# Fitting a nanobody to a DUF1795 protein

How can a binder cover greasy side chains while satisfying the charges beside them? This site on the DUF1795 domain-containing protein of Longimicrobium terrae mixes aromatic rings and leucines with arginine, lysine and glutamate. Burying the first group releases water, whereas burying the second is costly without a polar partner.

Target sequence: MAVLLLAASVLQASAQEVRPPARIPSFTMMDSSRYEQREMGIRYAYRFADSTQHVAATAFVYPVPAERLAKPAAEQIAEEAREFVASLDGGIGQGWYRSVTVVVDTARAWDATDGSHPGHLVAAVLRRDDGNLASFMHLMLLGDHYVKTRLTLPAEEWRTSMAPNFGPDLFAALAPPAPAPR

Starting nanobody: QVQLQESGGGLVAAGGSLRLSCAASGNVSGIYIMGWYRQAPGKERELVASITDDGLSKYADSVKGRFTISRDNAKNTVYLAMASLKPEDTAVYYCAATRESPHRDFPDLSKSYDYWGQGTQVTVSS

Predicted complex (target, then binder):
């Protein structure tokens, strides 16, 4: 009994280790909230340090759906990324954008000191009458949870702004990157 | 659990202006889209305007150029500035809100919002 209880307590404490930090380069966490539906996990809102740029930055930590857990990790990532890309069409159909151009849609593993984490990158341009937006989604599988970032900023600013580093910098805080090969 | 409280409705002459407010309280973290719907007697509820927490907005064609939606995230409050009001704008105006889904970039706004206010009457006299 005592050994099993200690093991369960340690596993439960370890399951809480995925916690995005209050600060990462150029960003400060402004809010965290658990969704009412447990399968939607926790949302973390960040503010970009340069308040003159209209940057929206959000991170999500949420469980892989139970029906998906039996699939290979690469498929778990690919299915979630496809759902995200498909959701961009909803924005067109509902009049949020005139059009969407997906510039990058690719598997992108995060190579950390504790191993390689399957992941995905989407970058898109969202065309609007009042100014185009660039949107970046980074996704990583961490155990049985997704870590997803979404970053959106004016399209004319994306090449000169540090804001698009949001996803990789958040990932580095959660899963420190492996040293570069020499 | 989120509560939405509308204010600012009333009686106004045609061509006039009103400003509606809707304050959200309770567990307001994660509310991504707030918006205004209206329902005239004998008609179905229709979208007036919606806005995301990063300022992306959209409008019904019937109100474009006359109404402006805005949002103060620090106060969890959405506003509807209504100008050049017409008798056809007479309706009960409802505030609505929904949380962002982590699986999708934008929720399907044709579905019901998660939270609704009680409504505020706007009456435009000829």
């Amino acid at each position: 009994m005592a050994v099993l209880l200690l093991a369960a307590s340690v596993l439960q404490a370890s399951a809480q280790e995925v916690r995005p930090p209050a600060r990462i380069p150029s960003f400060t966490m402004m809010d965290s909230s658990r969704y009412e539906q447990r399968e939607m996990g926790i949302r973390y809102a960040y503010r970009f340090a340069d308040s003159t740029q209209h940057v929206a930055a959000t991170a999500f930590v949420y469980p892989v759906p139970a029906e998906r857990l039996a699939k290979p990790a690469a498929e778990q990532i690919a299915e979630e990324a496809r759902e995200f890309v498909a959701s961009l069409d909803g924005g067109i159909g509902q009049g949020w954008y005139r059009s969407v151009t997906v510039v990058v849609d690719t598997a992108r593993a995060w190579d950390a000191t504790d191993g390689s984490h399957p992941g995905h990158l989407v970058a898109a341009v969202l065309r609007r009458d009042d100014g185009n937006l660039a949107s970046f989604m980074h996704l990583m599988l961490l155990g049985d949870h997704y870590v997803k970032t979404r970053l959106t900023l004016p399209a004319e600013e994306w090449r000169t702004s540090m804001a698009p580093n949001f996803g990789p910098d958040l990932f580095a805080a959660l899963a420190p990157p492996a040293p570069a090969p020499r | 659990q989120v509560q939405l409280q509308e204010s600012g409705g009333g009686l106004v002459a045609a061509g006039g202006s009103l400003r509606l407010s809707c304050a959200a309280s309770g567990n307001v973290s994660g509310i991504y889209i707030m918006g205004w719907y209206r329902q005239a007697p004998g008609k179905e509820r229709e979208l007036v305007a919606s806005i995301t927490d990063d300022g992306l907005s959209k409008y019904a064609d019937s109100v474009k150029g006359r109404f402006t939606i805005s949002r103060d995230n620090a106060k969890n409050t959405v506003y509807l500035a209504m100008a050049s009001l017409k008798p056809e704008d007479t309706a009960v105006y409802y505030c609505a809100a929904t949380r962002e889904s982590p699986h999708r970039d934008f929720p399907d706004l044709s579905k019901s919002y998660d939270y609704w206010g009680q409504g505020t009457q706007v009456t435009v006299s000829s």

All structures and binding outcomes here are computed by a model, and none is measured experimentally. Numbering is sequential along each chain and follows no antibody scheme. Each design modifies the current lead, the best sequence so far.

## Design 1

Binder Ser29 only grazes target Asp31, Ser32 and Ser33, as binder Arg99 does target Glu36. What happens with isoleucine in place of Ser29 and glycine in place of Arg99?

Prediction: The pair is disfavored by the calculation, and the starting nanobody remains the lead. No reliable binding pose emerges. Glycine may loosen the CDR3 loop, but the two effects cannot be separated.

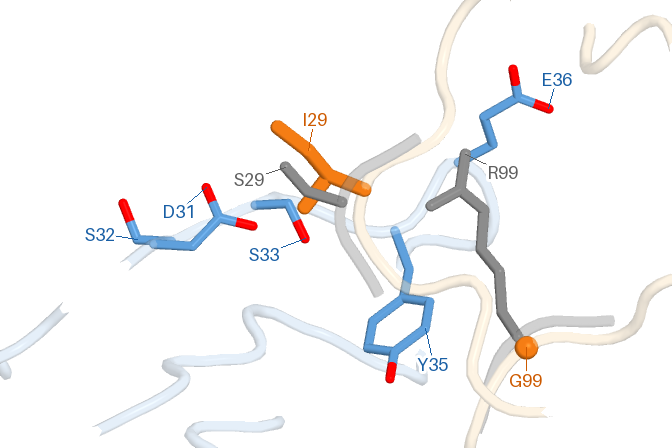
Isoleucine in place of Ser29 and glycine in place of Arg99, with old side chains gray, new ones orange, and target Asp31, Ser32, Ser33 and Glu36 blue. The close-ups each come from a single predicted structure, whose polar contacts are dashed; some don't hold up in repeat predictions, and the text doesn't count them.

## Design 2

In the binder's CDR3, Arg104 rests against target Ser87. How does isoleucine in place of Arg104 fare?

Prediction: Predicted affinity decreases, so arginine stays. The model cannot place this binder with confidence, which leaves the cause unclear.

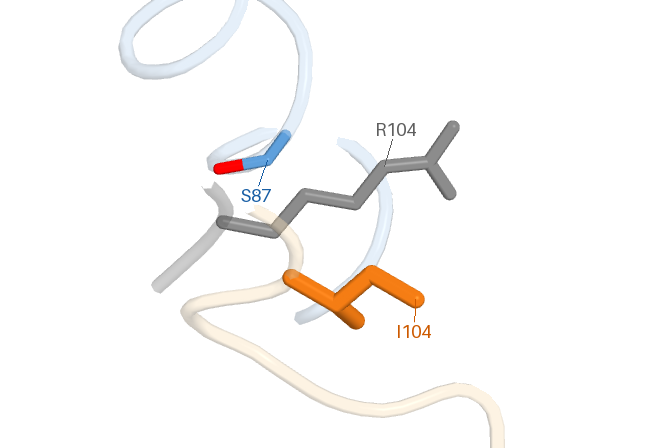
Isoleucine in place of Arg104, with target Ser87.

## Design 3

Binder Asp105, in CDR3, lies against target Phe84 and Leu88, forms a salt bridge with Arg150, and hydrogen-bonds through its backbone to Ser87 and Arg150. What does phenylalanine in place of Asp105 do?

Prediction: This design is predicted to bind better and becomes the current lead. The salt bridge goes, but the other contacts persist, and the ring also meets target Tyr97, Leu126, Ser135 and Arg150. Binder His103 gains contact with target Glu83. Filling this largely hydrophobic pocket probably outweighs the lost charge pair.

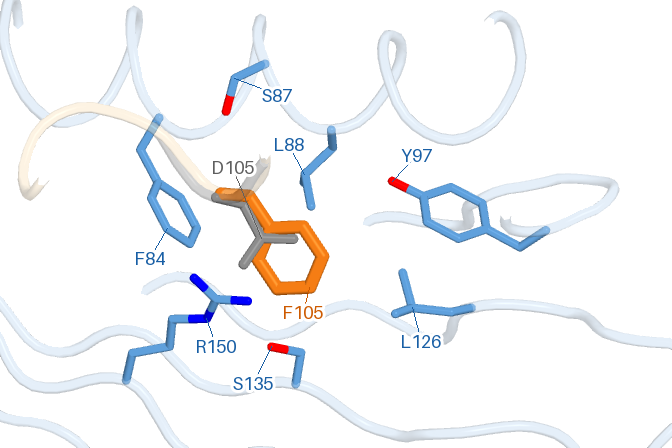
Phenylalanine in place of Asp105, with target Phe84, Leu88, Tyr97, Leu126 and Arg150.

## Design 4

In the current lead's CDR2, Asp54 touches target Ala56 and pairs with target Arg150. What follows from tyrosine in place of Asp54?

Prediction: Computed binding is about the same, and the lead stands. Tyrosine keeps the Ala56 contact without the salt bridge, suggesting that this bridge contributes little.

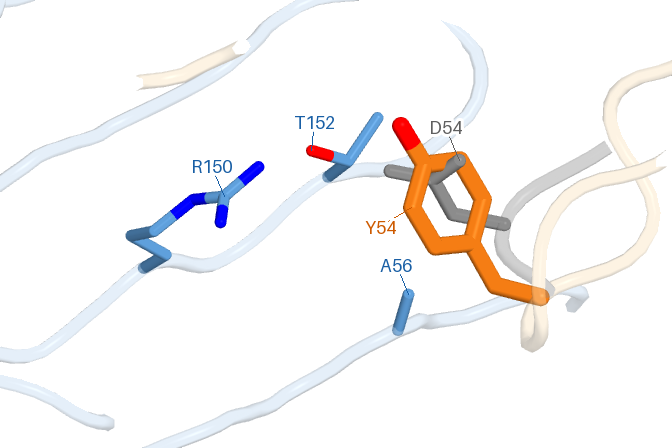
Tyrosine in place of Asp54, with target Ala56, Arg150 and Thr152.

## Design 5

Binder Lys58, in CDR2, hydrogen-bonds to the backbone of target Gln94 and lies along Gly95 and Trp96. How does tryptophan in place of Lys58 compare?

Prediction: Predicted affinity hardly moves, so the replacement is set aside. Tryptophan preserves those interactions and also leans on Gln94. Binder Phe106 reaches target Gly90, while binder Asp54 loses its salt bridge. The ring seems mostly to repeat what lysine does.

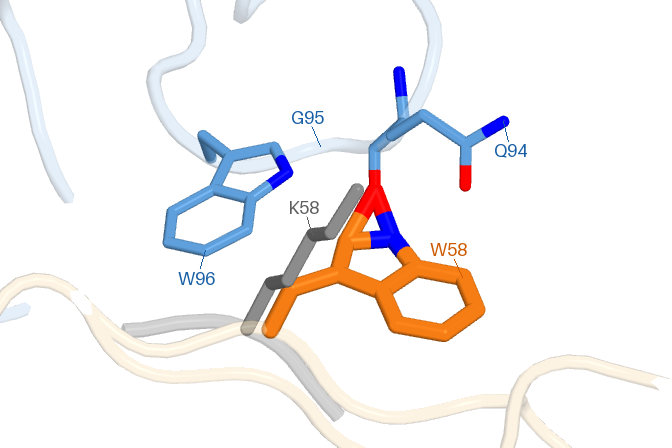
Tryptophan in place of Lys58, with target Gln94, Gly95 and Trp96.

## Design 6

Binder Leu109, in CDR3, touches target Gln94. What is the effect of arginine in place of Leu109?

Prediction: The calculation is essentially indifferent, and leucine stays. Arginine finds no lasting partner. Gains elsewhere, including a hydrogen bond from binder Glu100 to target Tyr35, may offset losses such as the backbone bond from binder Phe105 to target Arg150.

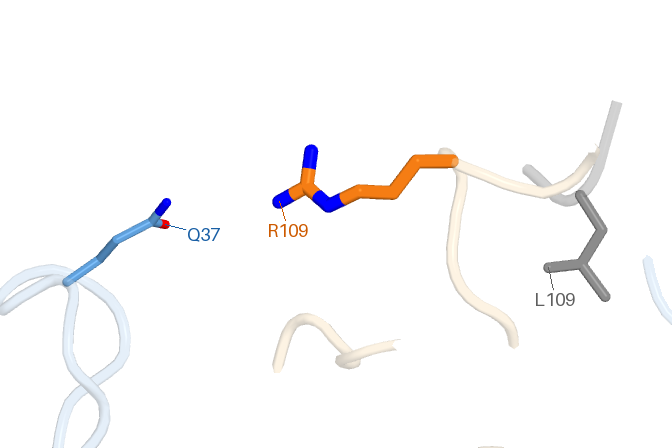
Arginine in place of Leu109, with target Gln37 and the old binder overlaid on the new pose.

## Design 7

Binder Pro102, in CDR3, nestles among target Met40, Phe60 and Tyr62, its backbone hydrogen-bonded to Lys148. What comes of leucine in place of Pro102?

Prediction: It is strongly disfavored by the calculation and is dropped. No dependable pose results. Proline's compact ring probably both fits this aromatic patch and holds the loop in shape.

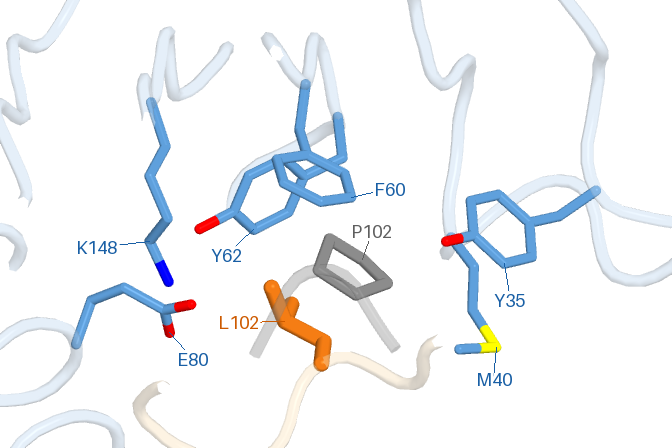
Leucine in place of Pro102, overlaid on the earlier pose, with target Met40, Phe60, Tyr62 and Lys148.

## Design 8

The neighboring binder residue, Ser101, just brushes target Met40. What about arginine in place of Ser101?

Prediction: The design is predicted to bind worse, and serine stays. Arginine settles against Met40, but binder Ser50 loses contact with target Trp96. Accommodating the long side chain may shift the nanobody.

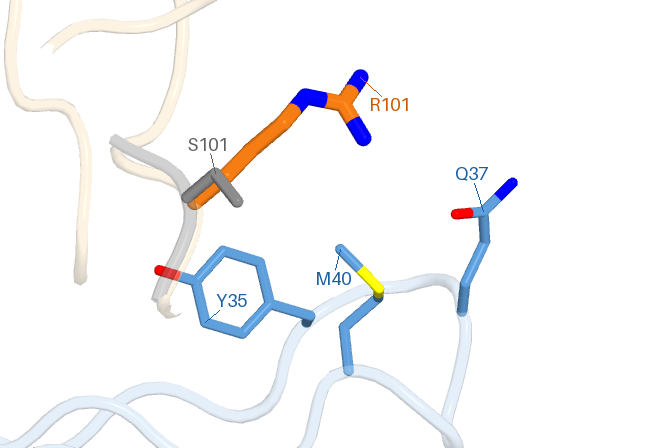
Arginine in place of Ser101, with target Tyr35, Gln37 and Met40.

## Design 9

Binder Thr52 and Phe106 both contact target Trp96, and Phe106 also meets target Gly91 and Tyr97. How do proline in place of Thr52 and valine in place of Phe106 perform?

Prediction: The combination is computed to be unfavorable and is discarded. Both positions keep their partners, yet binder Tyr32, Ser50 and Asp54 lose their respective interactions with target Arg150, Trp96 and Ala56. Proline may distort CDR2, or valine may fill its space poorly.

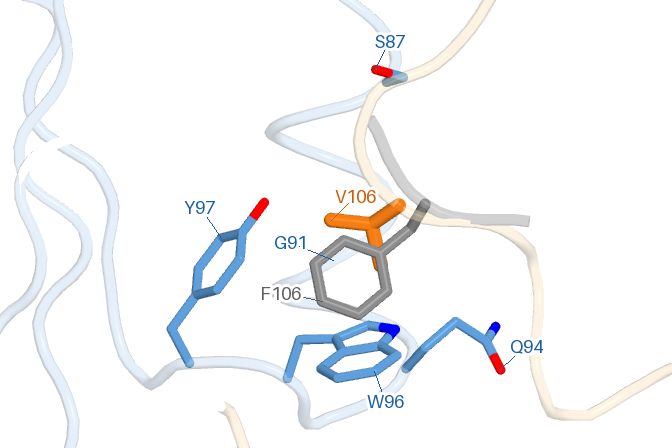
Valine in place of Phe106, with target Gly91, Trp96 and Tyr97.

## Design 10

Binder Leu56, in CDR2, sits against target Trp96, Arg128 and Leu133. What changes with aspartate in place of Leu56?

Prediction: Predicted affinity stays roughly level, leaving the lead unchanged. Aspartate retains Trp96, gives up Leu133 and forms a salt bridge with Arg128. Binder Tyr32 and Asp54 lose their bonds to target Arg150, so gains and losses plausibly cancel.

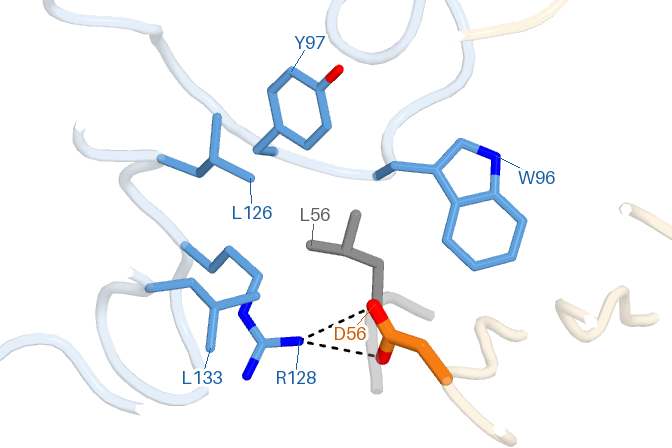
Aspartate in place of Leu56, with target Trp96, Arg128 and Leu133.

## Design 11

Binder Ile31, in CDR1, has no stable target contact, while Lys58 engages target Gln94, Gly95 and Trp96. What results from leucine in place of Ile31 and isoleucine in place of Lys58?

Prediction: Predicted affinity increases greatly, and both replacements join Phe105 in the current lead. Leu31 likewise has no steady partner, while Ile58 presses against Gln94 and Trp96. New hydrogen bonds link binder Tyr37 to target Gln94 and the binder's Pro102 backbone to target Tyr62. Binder Phe106 reaches target Gly90, and binder Asp54 loses its salt bridge. A compact hydrophobic residue may suit position 58 better than lysine or tryptophan, but neither replacement is tested alone.

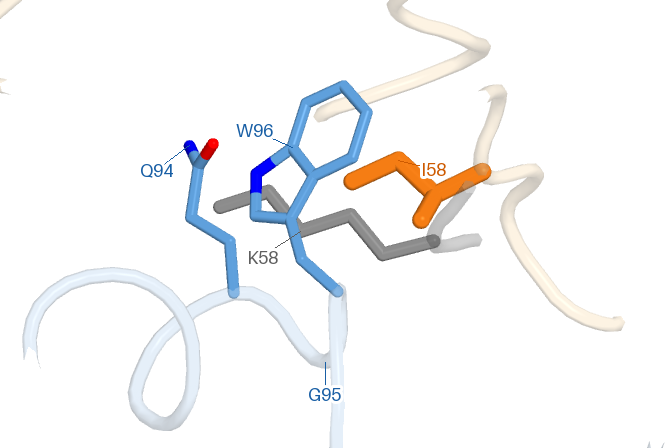
Isoleucine in place of Lys58, with target Gln94, Gly95 and Trp96.

## Design 12

Binder Asn27, in CDR1, touches and hydrogen-bonds to target Glu36. How does serine in place of Asn27 fare?

Prediction: The replacement is computed to be about neutral and is not adopted. Serine makes the same interactions, so either small polar group appears to serve.

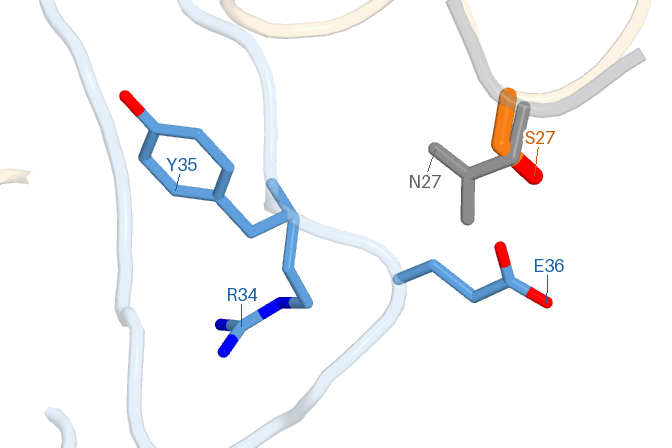
Serine in place of Asn27, with target Arg34, Tyr35 and Glu36.

## Design 13

Binder Ser29 now hydrogen-bonds to the backbone of target Arg34, and binder Gly30 skims target Ser33, Tyr35 and Arg43. What happens with leucine in place of Ser29 and serine in place of Gly30?

Prediction: The design is predicted to bind much worse, and the lead holds. Leu29 has no stable contact, although Ser30 bonds to target Asp31, Ser33 and Arg43, and binder Leu31 gains packing. Binder Tyr32 and Tyr37 lose their hydrogen bonds to the target. CDR1 seems to rearrange at the wider interface's expense, and either replacement could be responsible.

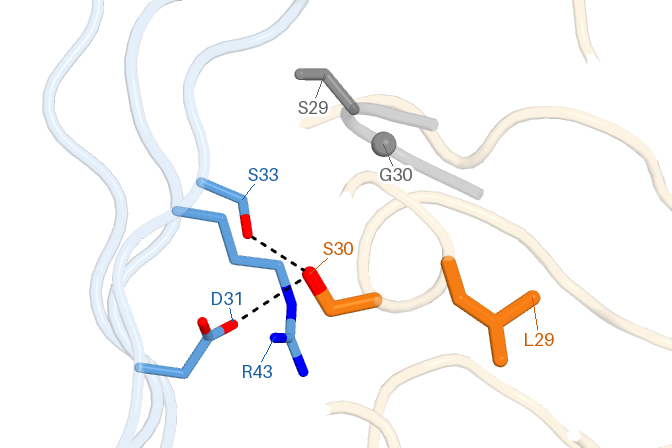
Leucine in place of Ser29 and serine in place of Gly30, with target Asp31, Ser33 and Arg43 and the old binder overlaid on the new pose.

## Design 14

Binder Ser50, in CDR2, abuts target Trp96. What does arginine in place of Ser50 do?

Prediction: Predicted affinity decreases sharply, so serine remains. Arginine touches Trp96 and bonds to the backbone of target Gln94, but binder Tyr37 and Ile58 lose their hold on Gln94, and binder Pro102 loses its bond to target Tyr62. The larger side chain probably crowds its neighbors.

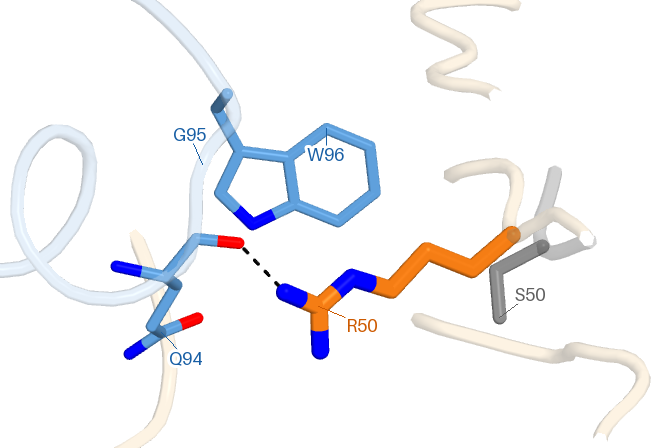
Arginine in place of Ser50, with target Gln94, Gly95 and Trp96.

## Design 15

Binder Asp54 touches target Ala56, while binder Pro102 contacts target Tyr35, Met40, Phe60 and Tyr62, with backbone bonds to Tyr62 and Lys148. How do histidine in place of Asp54 and serine in place of Pro102 compare?

Prediction: The pair is computed to be highly unfavorable and is not kept. Histidine retains Ala56, but serine scarcely reaches Met40, and several CDR1 interactions vanish. Designs 4 and 7 suggest that losing proline is the likelier cause, without proving it.

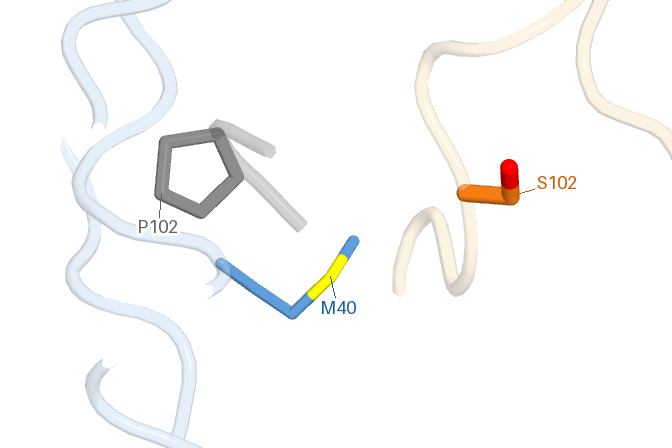
Serine in place of Pro102, with target Met40 and the old binder overlaid on the new pose.

## Design 16

Binder Tyr113, in CDR3, lies against target Gln94 and hydrogen-bonds to it. What follows from lysine in place of Tyr113?

Prediction: The calculation disfavors it, and tyrosine stays. Lysine makes no persistent contact, binder Tyr37 and Ile58 lose their Gln94 interactions, and binder Pro102 loses its bond to target Tyr62. The tyrosine may help position Gln94 for its other partners.

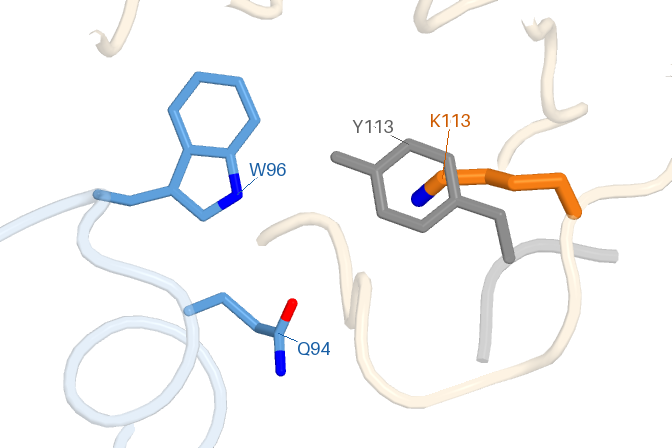
Lysine in place of Tyr113, with target Gln94 and Trp96.

## What does this target want from a binder?

Design 11 is the best overall and is predicted to bind far better than the start. It carries leucine in place of Ile31, isoleucine in place of Lys58 and phenylalanine in place of Asp105.

Final sequence: QVQLQESGGGLVAAGGSLRLSCAASGNVSGLYIMGWYRQAPGKERELVASITDDGLSIYADSVKGRFTISRDNAKNTVYLAMASLKPEDTAVYYCAATRESPHRFFPDLSKSYDYWGQGTQVTVSS

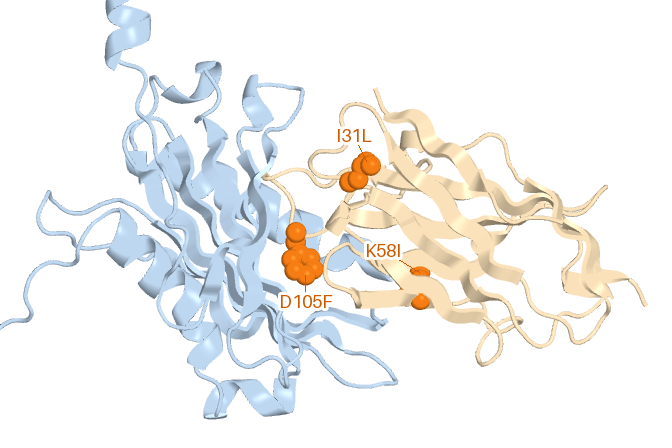
The final complex, with the target pale blue, the binder pale orange and side chains that differ from the start as orange spheres.

The predictions favor a CDR3 with phenylalanine at 105, in the pocket lined by target Phe84, Leu88, Tyr97 and Leu126, and proline at 102, against target Met40, Phe60 and Tyr62. Around target Gln94 and Trp96, they favor a binder with small Ser50, aromatic Tyr113, the Thr52 and Phe106 pair, and hydrophobic Ile58, introduced together with Leu31. Binder Asp53 and Glu100 supply acidic partners for target Arg43, and Glu100 also for Arg150, though neither is varied.

Binder positions 27, 54, 56 and 109 each tolerate an alternative without computed gain. The predictions argue against replacing Pro102, putting arginine at 50 or 101, or using isoleucine at 104 or lysine at 113. Both pairs with a bulky hydrophobic residue at 29 are also disfavored. A new salt bridge or hydrogen bond does not ensure higher predicted affinity, particularly when established contacts are lost in exchange.